The target was the UPF0235 protein Mthe_1512 from Methanothrix, or possibly one domain of it. The site centred on a strand and the basic loop that follows it, and the binder was a nanobody (VHH).

Target sequence: MKSLIVNFLSQCCEYAVVKTLDDAIERHPDGVVLHIDVIPGSSELVVPAGFNAWRGSIEVRLTERADKGKANRQLLQEISRAFGLTQGDVEIMSGHRSQRKVVLMRGIDAESVLAALRRSIR

Starting nanobody: EVKLVESGGGLVQPGGSLRLSCAASGSSFIQIDMGWYRQTPGKQRDLVADIGRRGITLYGDSVKGRFTISRDNTKNTVYLQMNSLKPEDTAVYYCYGYSSDGNDYWGQGTQVTVSS

Structure prediction before any mutation:
């Protein structure tokens, strides 16, 4: 059954490409860029909360609301804590008003980021 | 105070192209992010495209691959090149800026209509 469903989709429609954790990060001269989907105003702070295989992004649950940059400040604080960085080493590069963020982490390599993500995301 | 002025909207046939522009003026504050959101009647504003620090871009899922955002920092202007336009791209397009003063700024909106 699974084989027939895959064959049908291959013949009739474009293949959906499933992303992996590698797709959530990009190497940068100053460090690593991380693609993030933020869920603000959650009852529980979870960083990282999971992986979105459709978009190739790390899910993050924040307790602060998306109001006057509160969620953005909490995000930077929690990313720096999760990866052992100072807040000055973590910067939002785009998406300040969006739940979708692109964040630069300075002074860390891609292998260290991937290892940390694999430990935290089942 | 920052003012955002959009231009370039209008009527276009499906498959056509438009280029939107938005100039920021009236303040010494730098626009950290500039970009575009769109809204249809009765719905929330949806992200179309954002361009932030060092030219790093972010696109809405439905426009990725068809729209290209760019900015000219010497003119404090952001551009949206919209190709392969579809009827579902019909909306009011709002220019957006996140300023170094910590505030959000919005333009008045420009209508884009994709219809035969």
């Amino acid at each position: 059954m699974k084989s027939l469903i895959v064959n049908f989709l291959s013949q009739c429609c474009e293949y959906a490409v499933v992303k992996t954790l590698d797709d959530a990060i990009e190497r940068h001269p100053d460090g690593v860029v991380l693609h993030i989907d933020v869920i603000p105003g959650s009852s529980e702070l979870v960083v990282p909360a999971g992986f979105n295989a459709w978009r190739g992004s790390i899910e993050v649950r924040l307790t602060e609301r998306a109001d006057k940059g509160k969620a953005n400040r909490q995000l930077l604080q929690e990313i720096s804590r999760a990866f052992g960085l100072t807040q000055g080493d973590v910067e939002i590069m785009s998406g300040h008003r969006s739940q979708r963020k692109v964040v630069l982490m300075r002074g860390i390599d891609a292998e260290s980021v991937l290892a940390a993500l694999r430990r935290s995301i089942r | 105070e920052v003012k955002l002025v959009e231009s370039g909207g209008g009527l276009v046939q499906p498959g056509g192209s438009l280029r939107l522009s938005c100039a920021a003026s009236g303040s010494s504050f730098i626009q950290i992010d500039m970009g575009w959101y769109r809204q249809t009647p009765g719905k929330q504003r949806d992200l179309v495209a954002d361009i932030g620090r060092r030219g790093i871009t972010l696109y809405g899922d439905s426009v990725k691959g068809r729209f290209t955002i760019s900015r000219d920092n010497t003119k404090n202007t952001v551009y949206l090149q919209m190709n392969s336009l579809k009827p579902e791209d019909t909306a009011v397009y709002y220019c957006y800026g996140y300023s170094s003063d910590g505030n959000d700024y919005w333009g008045q909106g420009t209508q884009v209509t994709v219809s035969s």

All structures and outcomes here were computed predictions, and none was tested by experiment. Numbering runs sequentially along each chain, without an antibody scheme.

In the starting model, binder Asp33 and Asp50 hydrogen-bonded to the target loop at Gly95, with Asp33 also engaging target His96. CDR2 lay against target Met93, Arg100 and Val102, while CDR3 covered His96 and Arg97. Each mutant was made from, and compared with, the best design up to that point, called the working design.

## Mutant 1: p.Leu58Ile

The nanobody carrying p.Leu58Ile in CDR2 was predicted to bind better than the starting design. Leucine had rested against target Arg100, whereas isoleucine also reached Ser94, Lys101 and Val102, suggesting that branching closer to the backbone suited these strands.

Contacts shifted elsewhere too. Binder Arg53 let go of target Glu91 and Ile92, and binder Arg54 took over the Glu91 salt bridge. Binder Ile32 and Asp33 settled against target His96 and Ser94, respectively. This became the working design.

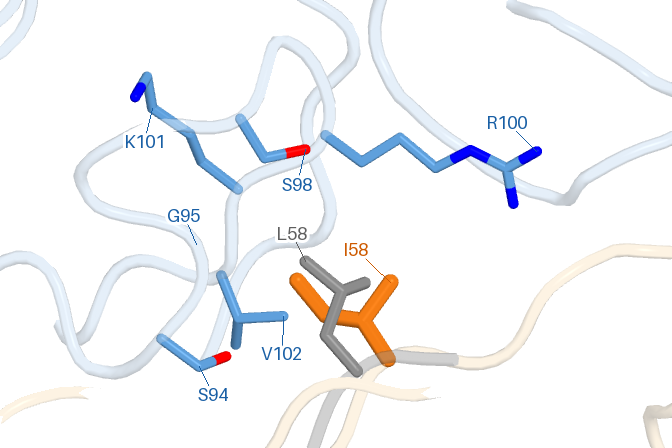
The p.Leu58Ile mutation, with the old side chain gray, the new one orange, and target residues including Ser94, Arg100, Lys101 and Val102 blue. Dashes in these pictures mark polar contacts in a single prediction; the text follows the consensus of the predictions, so the two can differ.

## Mutant 2: p.Asp33Leu

The p.Asp33Leu substitution in CDR1 sharply reduced predicted affinity and was discarded. Aspartate had hydrogen-bonded to the backbone of target Gly95 and His96, and to the His96 side chain. The mutant could not be placed reliably on the target, plausibly because a hydrocarbon side chain cannot supply any of those bonds.

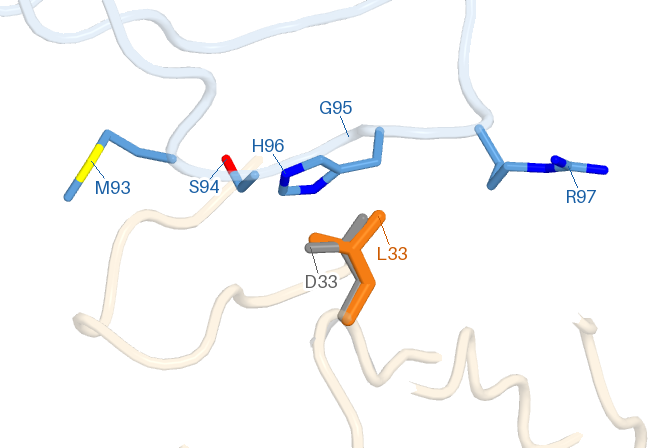
The p.Asp33Leu mutant laid onto the earlier design's pose, beside target Met93 through Arg97.

## Mutant 3: p.Ile32Leu

As a result of p.Ile32Leu in CDR1, predicted affinity fell steeply. Isoleucine had leaned on target His96, and with leucine no dependable binding mode emerged. That contact alone hardly explained so large an effect from an isomer. Isoleucine stayed.

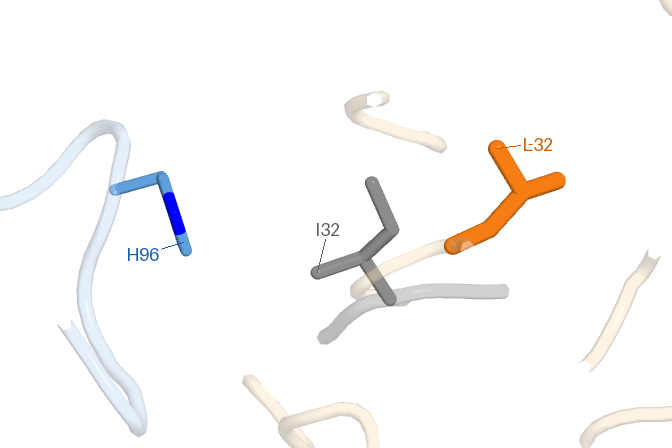
The p.Ile32Leu mutation next to target His96.

## Mutant 4: p.Ile56Tyr

With p.Ile56Tyr in CDR2, the binder outperformed the working design in predicted binding. Tyrosine kept the packing against target Met93 and Val102 and the backbone hydrogen bond to Ser94, though it no longer packed against that serine. It also reached target Val33 and hydrogen-bonded to His28. A long aromatic side chain with a hydroxyl tip probably suited this hydrophobic patch with a polar rim. The mutation was carried forward.

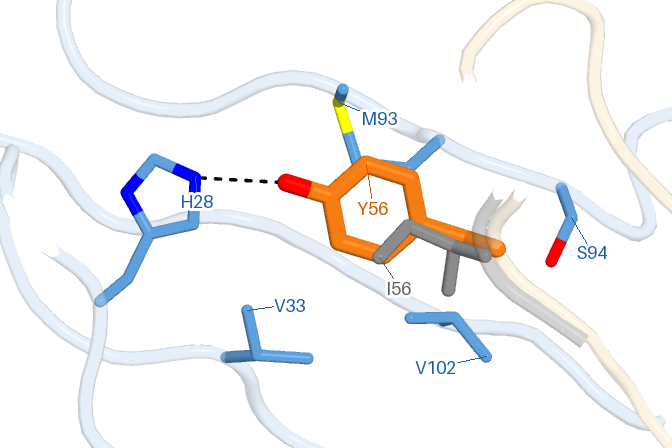
The p.Ile56Tyr mutation among target His28, Val33, Met93, Ser94 and Val102.

## Mutant 5: p.Asp33Arg + p.Ile51Asn + p.Gly102Phe

The combination p.Asp33Arg + p.Ile51Asn + p.Gly102Phe, spanning all three CDRs, greatly weakened predicted binding and was dropped. Binder Ile51 and Gly102 had only grazed target Ser94 and Arg97, respectively, while Asp33 had bonded to the target loop. Swapping that acid for a long cation near target Arg97 was a likely problem, but the mutant's placement was uncertain and the effects could not be separated.

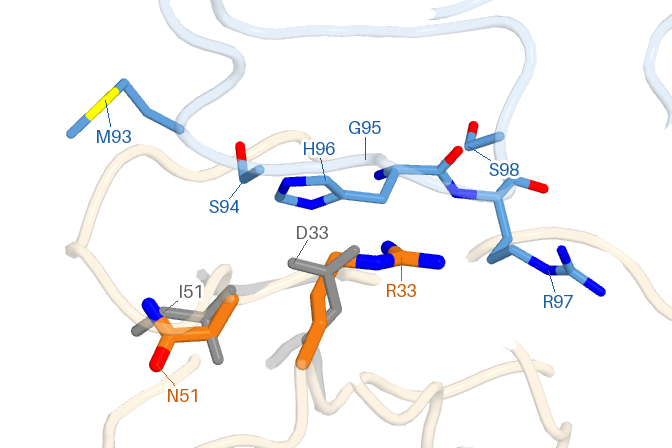
The p.Asp33Arg and p.Ile51Asn mutations laid onto the earlier design's pose, with target Met93 through Ser98.

## Mutant 6: p.Tyr98Asp

After p.Tyr98Asp in CDR3, computed affinity dropped heavily. The tyrosine had lain against target His96 and Arg97, which the short aspartate scarcely reached. An acid can look attractive beside an arginine, but here charge apparently could not replace the ring's broad surface. Tyrosine was retained.

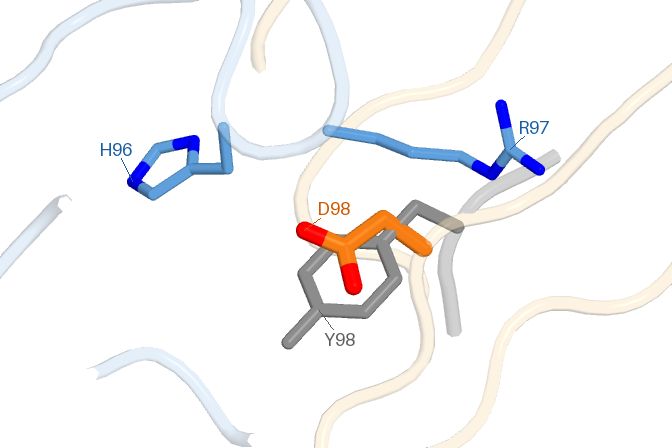
The p.Tyr98Asp mutation beside target His96 and Arg97.

## Mutant 7: p.Arg54Tyr + p.Gly102Asp + p.Asp104Glu

The binder carrying p.Arg54Tyr + p.Gly102Asp + p.Asp104Glu was predicted to bind better than the working design. In CDR2, Tyr54 preserved the contact with target Met93 while removing a positive charge close to target Arg106. In CDR3, Asp102 formed a salt bridge with target Arg73, where glycine had merely brushed Arg97. Binder Glu104 kept the aspartate's packing and salt bridge with target Arg97, and framework Trp106 now touched that arginine too.

Better charge matching was a reasonable explanation, though no single mutation could be credited. All three entered the working design.

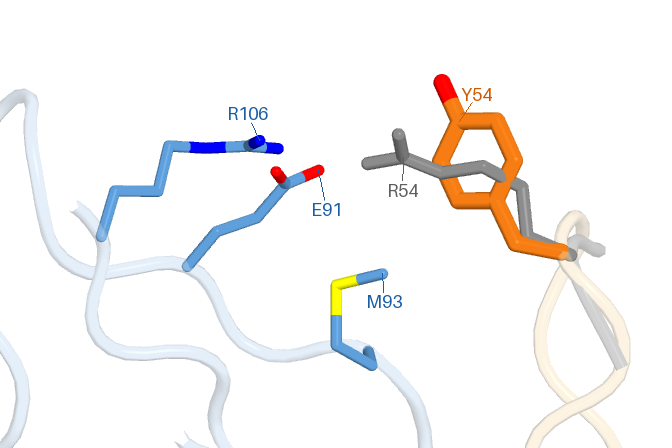
The p.Arg54Tyr mutation with target Glu91, Met93 and Arg106.

## Mutant 8: p.Arg53Lys

The p.Arg53Lys substitution in CDR2 was roughly neutral for predicted affinity. Both side chains made only glancing contact with target Met93, so exchanging one cation for another presumably put little at stake. Binder Asp33 lost its packing against target Ser94 without evident cost. The mutation was not adopted.

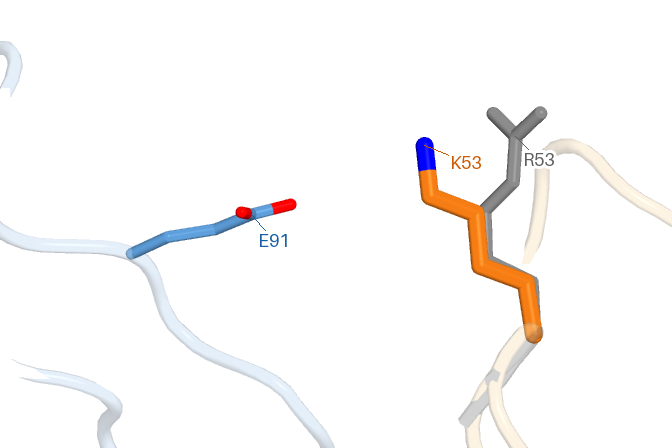
The p.Arg53Lys mutation near target Glu91.

## Mutant 9: p.Asp33Thr + p.Ile58Tyr + p.Glu104Gly

As a result of p.Asp33Thr + p.Ile58Tyr + p.Glu104Gly, predicted affinity decreased sharply, and the set was rejected. No trustworthy complex was obtained, so the causes remained guesses. Threonine lacked the carboxylate that had bonded to target Gly95 and His96, tyrosine may have crowded the isoleucine's place by target Arg100 and Val102, and glycine could not form the salt bridge to target Arg97.

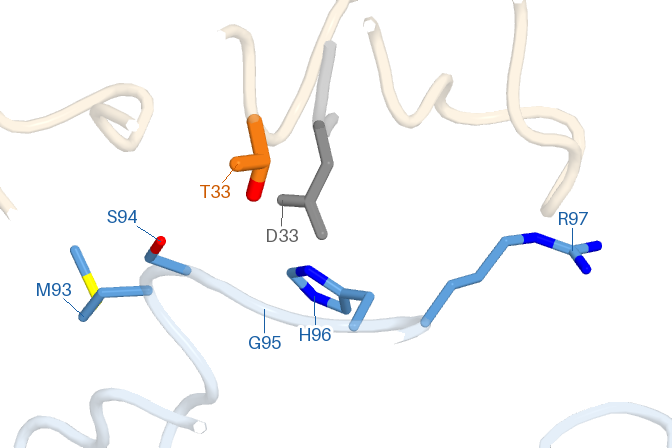
The p.Asp33Thr mutation against target Met93 through Arg97.

## Mutant 10: p.Asn103Asp

With p.Asn103Asp in CDR3, the binder about matched the working design in predicted binding. Asparagine had no lasting partner, while aspartate gained a salt bridge with target Lys68. The pairing may only have repaid the cost of taking both charges away from water. The working design kept asparagine.

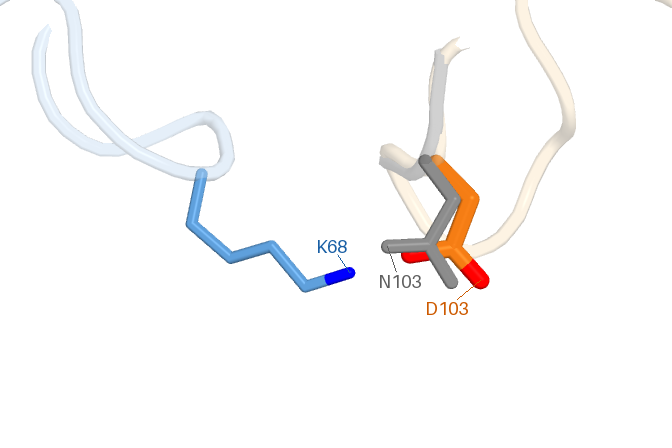
The p.Asn103Asp mutation with target Lys68.

## Mutant 11: p.Ile32Leu

The p.Ile32Leu substitution, made this time in the updated working design, again cut predicted affinity severely and was discarded. Leucine did not hold the contact with target His96. Next door, binder Asp33 lost its packing against target Ser94 and its hydrogen bonds to the Gly95 and His96 backbone. This suggested that leucine did its damage indirectly, by unsettling its neighbour.

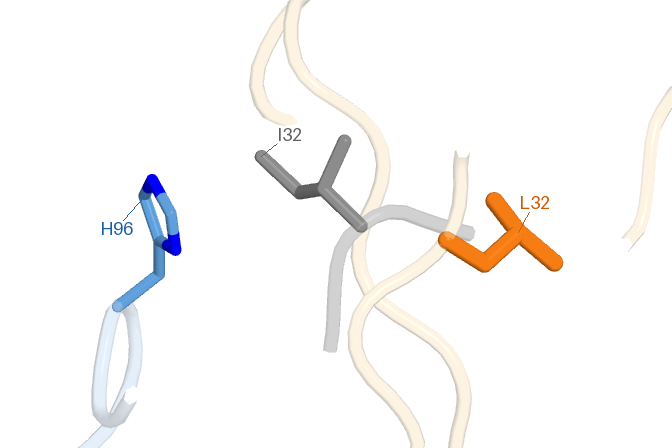
The p.Ile32Leu mutation in the updated design, with target His96.

## Mutant 12: p.Tyr96Gly

Following p.Tyr96Gly in the binder's CDR3, modelled affinity decreased. The ring's packing against target Arg97 gave way to a hydrogen bond from the glycine backbone. That arginine gained a salt bridge with binder Asp50, but lost the one with Glu104 and its contact with Trp106. The tyrosine probably helped hold it in a more favorable position, and was kept.

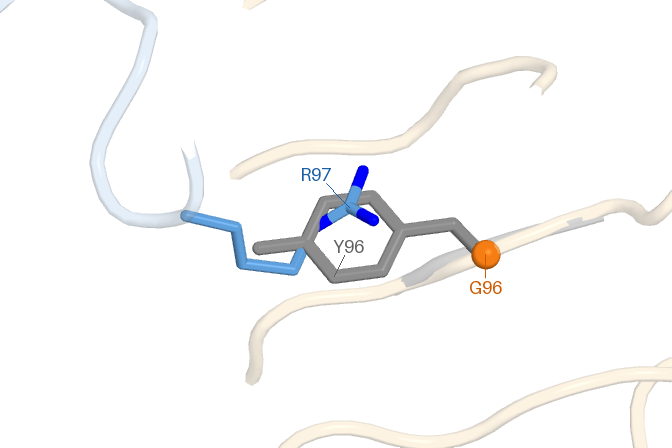
The binder's p.Tyr96Gly mutation beside target Arg97.

## Mutant 13: p.Ser28Thr

The nanobody carrying p.Ser28Thr in CDR1 was predicted to bind about as well as the working design. Neither residue touched the target consistently, so the added methyl group presumably had nothing to act on. Serine stayed.

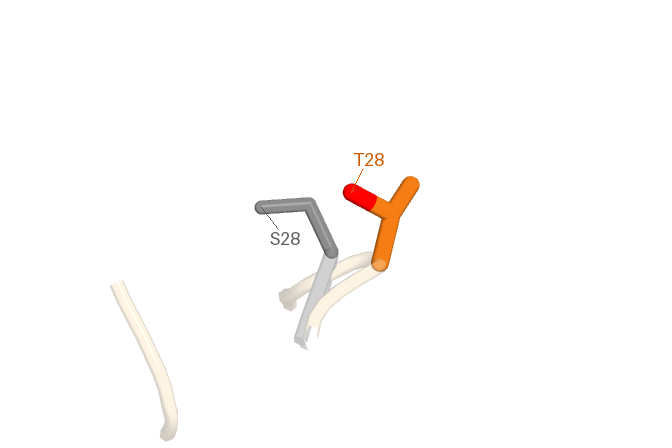
The p.Ser28Thr mutation, with no target residue close enough to draw.

## Mutant 14: p.Asp50Gln + p.Tyr56Gln + p.Glu104Tyr

The combination p.Asp50Gln + p.Tyr56Gln + p.Glu104Tyr greatly reduced expected affinity and was not kept. It replaced the acid bonded to the target Gly95 backbone, the ring covering target Val33, Met93 and Val102, and the acid paired with target Arg97. Any of these changes could have mattered, and the modelled complex was too uncertain to say which.

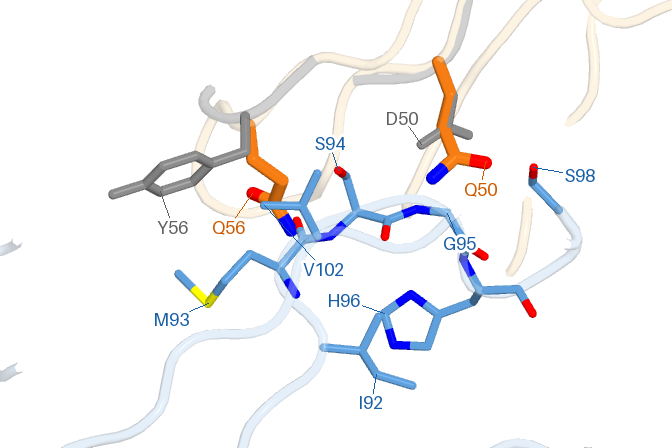
The p.Tyr56Gln and p.Asp50Gln mutations laid onto the earlier design's pose, with target residues including Met93, Gly95 and Val102.

## Mutant 15: p.Asp33Asn + p.Tyr56Glu + p.Tyr98Phe

As a result of p.Asp33Asn + p.Tyr56Glu + p.Tyr98Phe, predicted affinity fell a long way. Binder Asn33 still hydrogen-bonded to the target His96 side chain, but no longer to the loop backbone, perhaps because an amide accepts hydrogen bonds less well than a carboxylate. Binder Glu56 stayed against target Met93 and Val102 but lost His28, Val33 and Ser94, and binder Phe98 kept target His96 but lost Arg97.

A new hydrogen bond from binder Asp50 to target Ser94 did not compensate. The loss could not be assigned to one mutation, and none was carried forward.

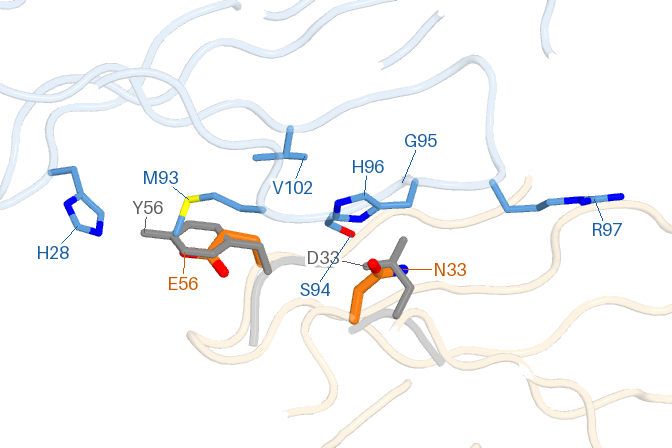
The p.Asp33Asn and p.Tyr56Glu mutations with target His28, Met93 through Arg97, and Val102.

## Mutant 16: p.Ile32Asn

With p.Ile32Asn in CDR1, the binder roughly equalled the working design in predicted binding. Asparagine rested against target His96 as isoleucine had, so hydrophobicity did not seem to be required. The contacts did not explain why asparagine fitted where the similarly shaped leucine did not. The working design was left unchanged.

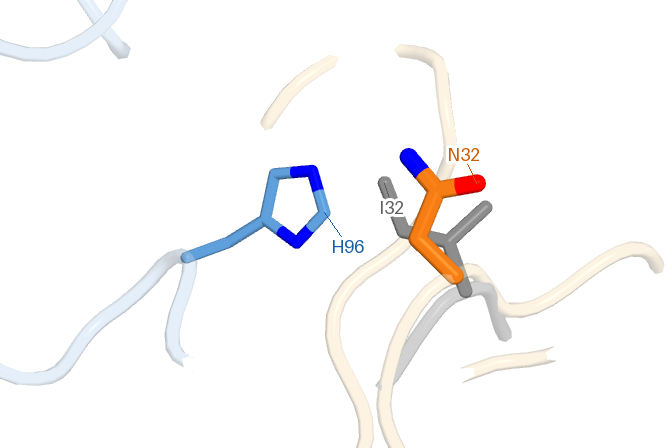
The p.Ile32Asn mutation next to target His96.

## The final design

The best design overall was mutant 7, which carried p.Arg54Tyr + p.Ile56Tyr + p.Leu58Ile + p.Gly102Asp + p.Asp104Glu relative to the start. It was predicted to bind far better than the starting nanobody, with a confidently modelled interface.

Final sequence: EVKLVESGGGLVQPGGSLRLSCAASGSSFIQIDMGWYRQTPGKQRDLVADIGRYGYTIYGDSVKGRFTISRDNTKNTVYLQMNSLKPEDTAVYYCYGYSSDDNEYWGQGTQVTVSS

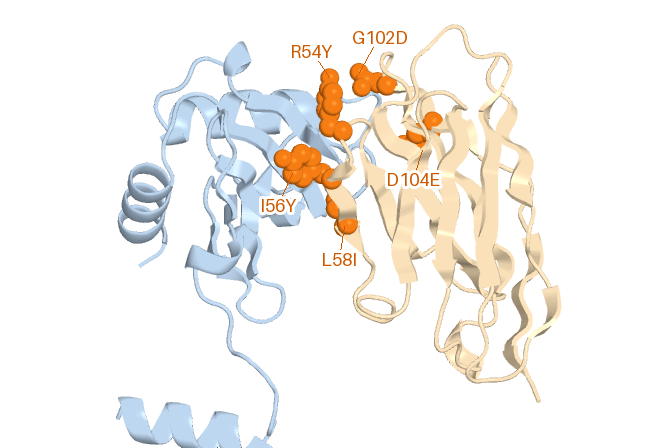
The whole final complex, with the target pale blue, the binder pale orange, and side chains that differ from the start as orange spheres.

## What the predictions favored

The predictions favored a binder that held the target's Gly95 and His96 backbone with short acids, Asp33 and Asp50. Every mutant that replaced either fared far worse, although only p.Asp33Leu tested such a change alone. Along the target strands, they favored Tyr56, spanning the Val33, Met93 and Val102 patch to reach His28, and Ile58 beside it. Nearby, the binder's Tyr59 backbone bonded to target Arg100 and framework Asp61 paired with target Arg55 and Arg100, though neither position was varied.

Around target His96 and Arg97, the models preferred aromatic rings at binder positions 96 and 98, accompanied by an acid at 104. An uncharged Tyr54 and an acidic Asp102 also appeared to suit this arginine-rich surface, with the caveat that they arrived together with Glu104.

The changes to avoid were leucine at binder position 32, small residues in place of the CDR3 tyrosines at 96 and 98, and removal of the loop-binding acids. Conservative swaps at 28 and 53, and an extra salt bridge from 103, brought no clear predicted gain.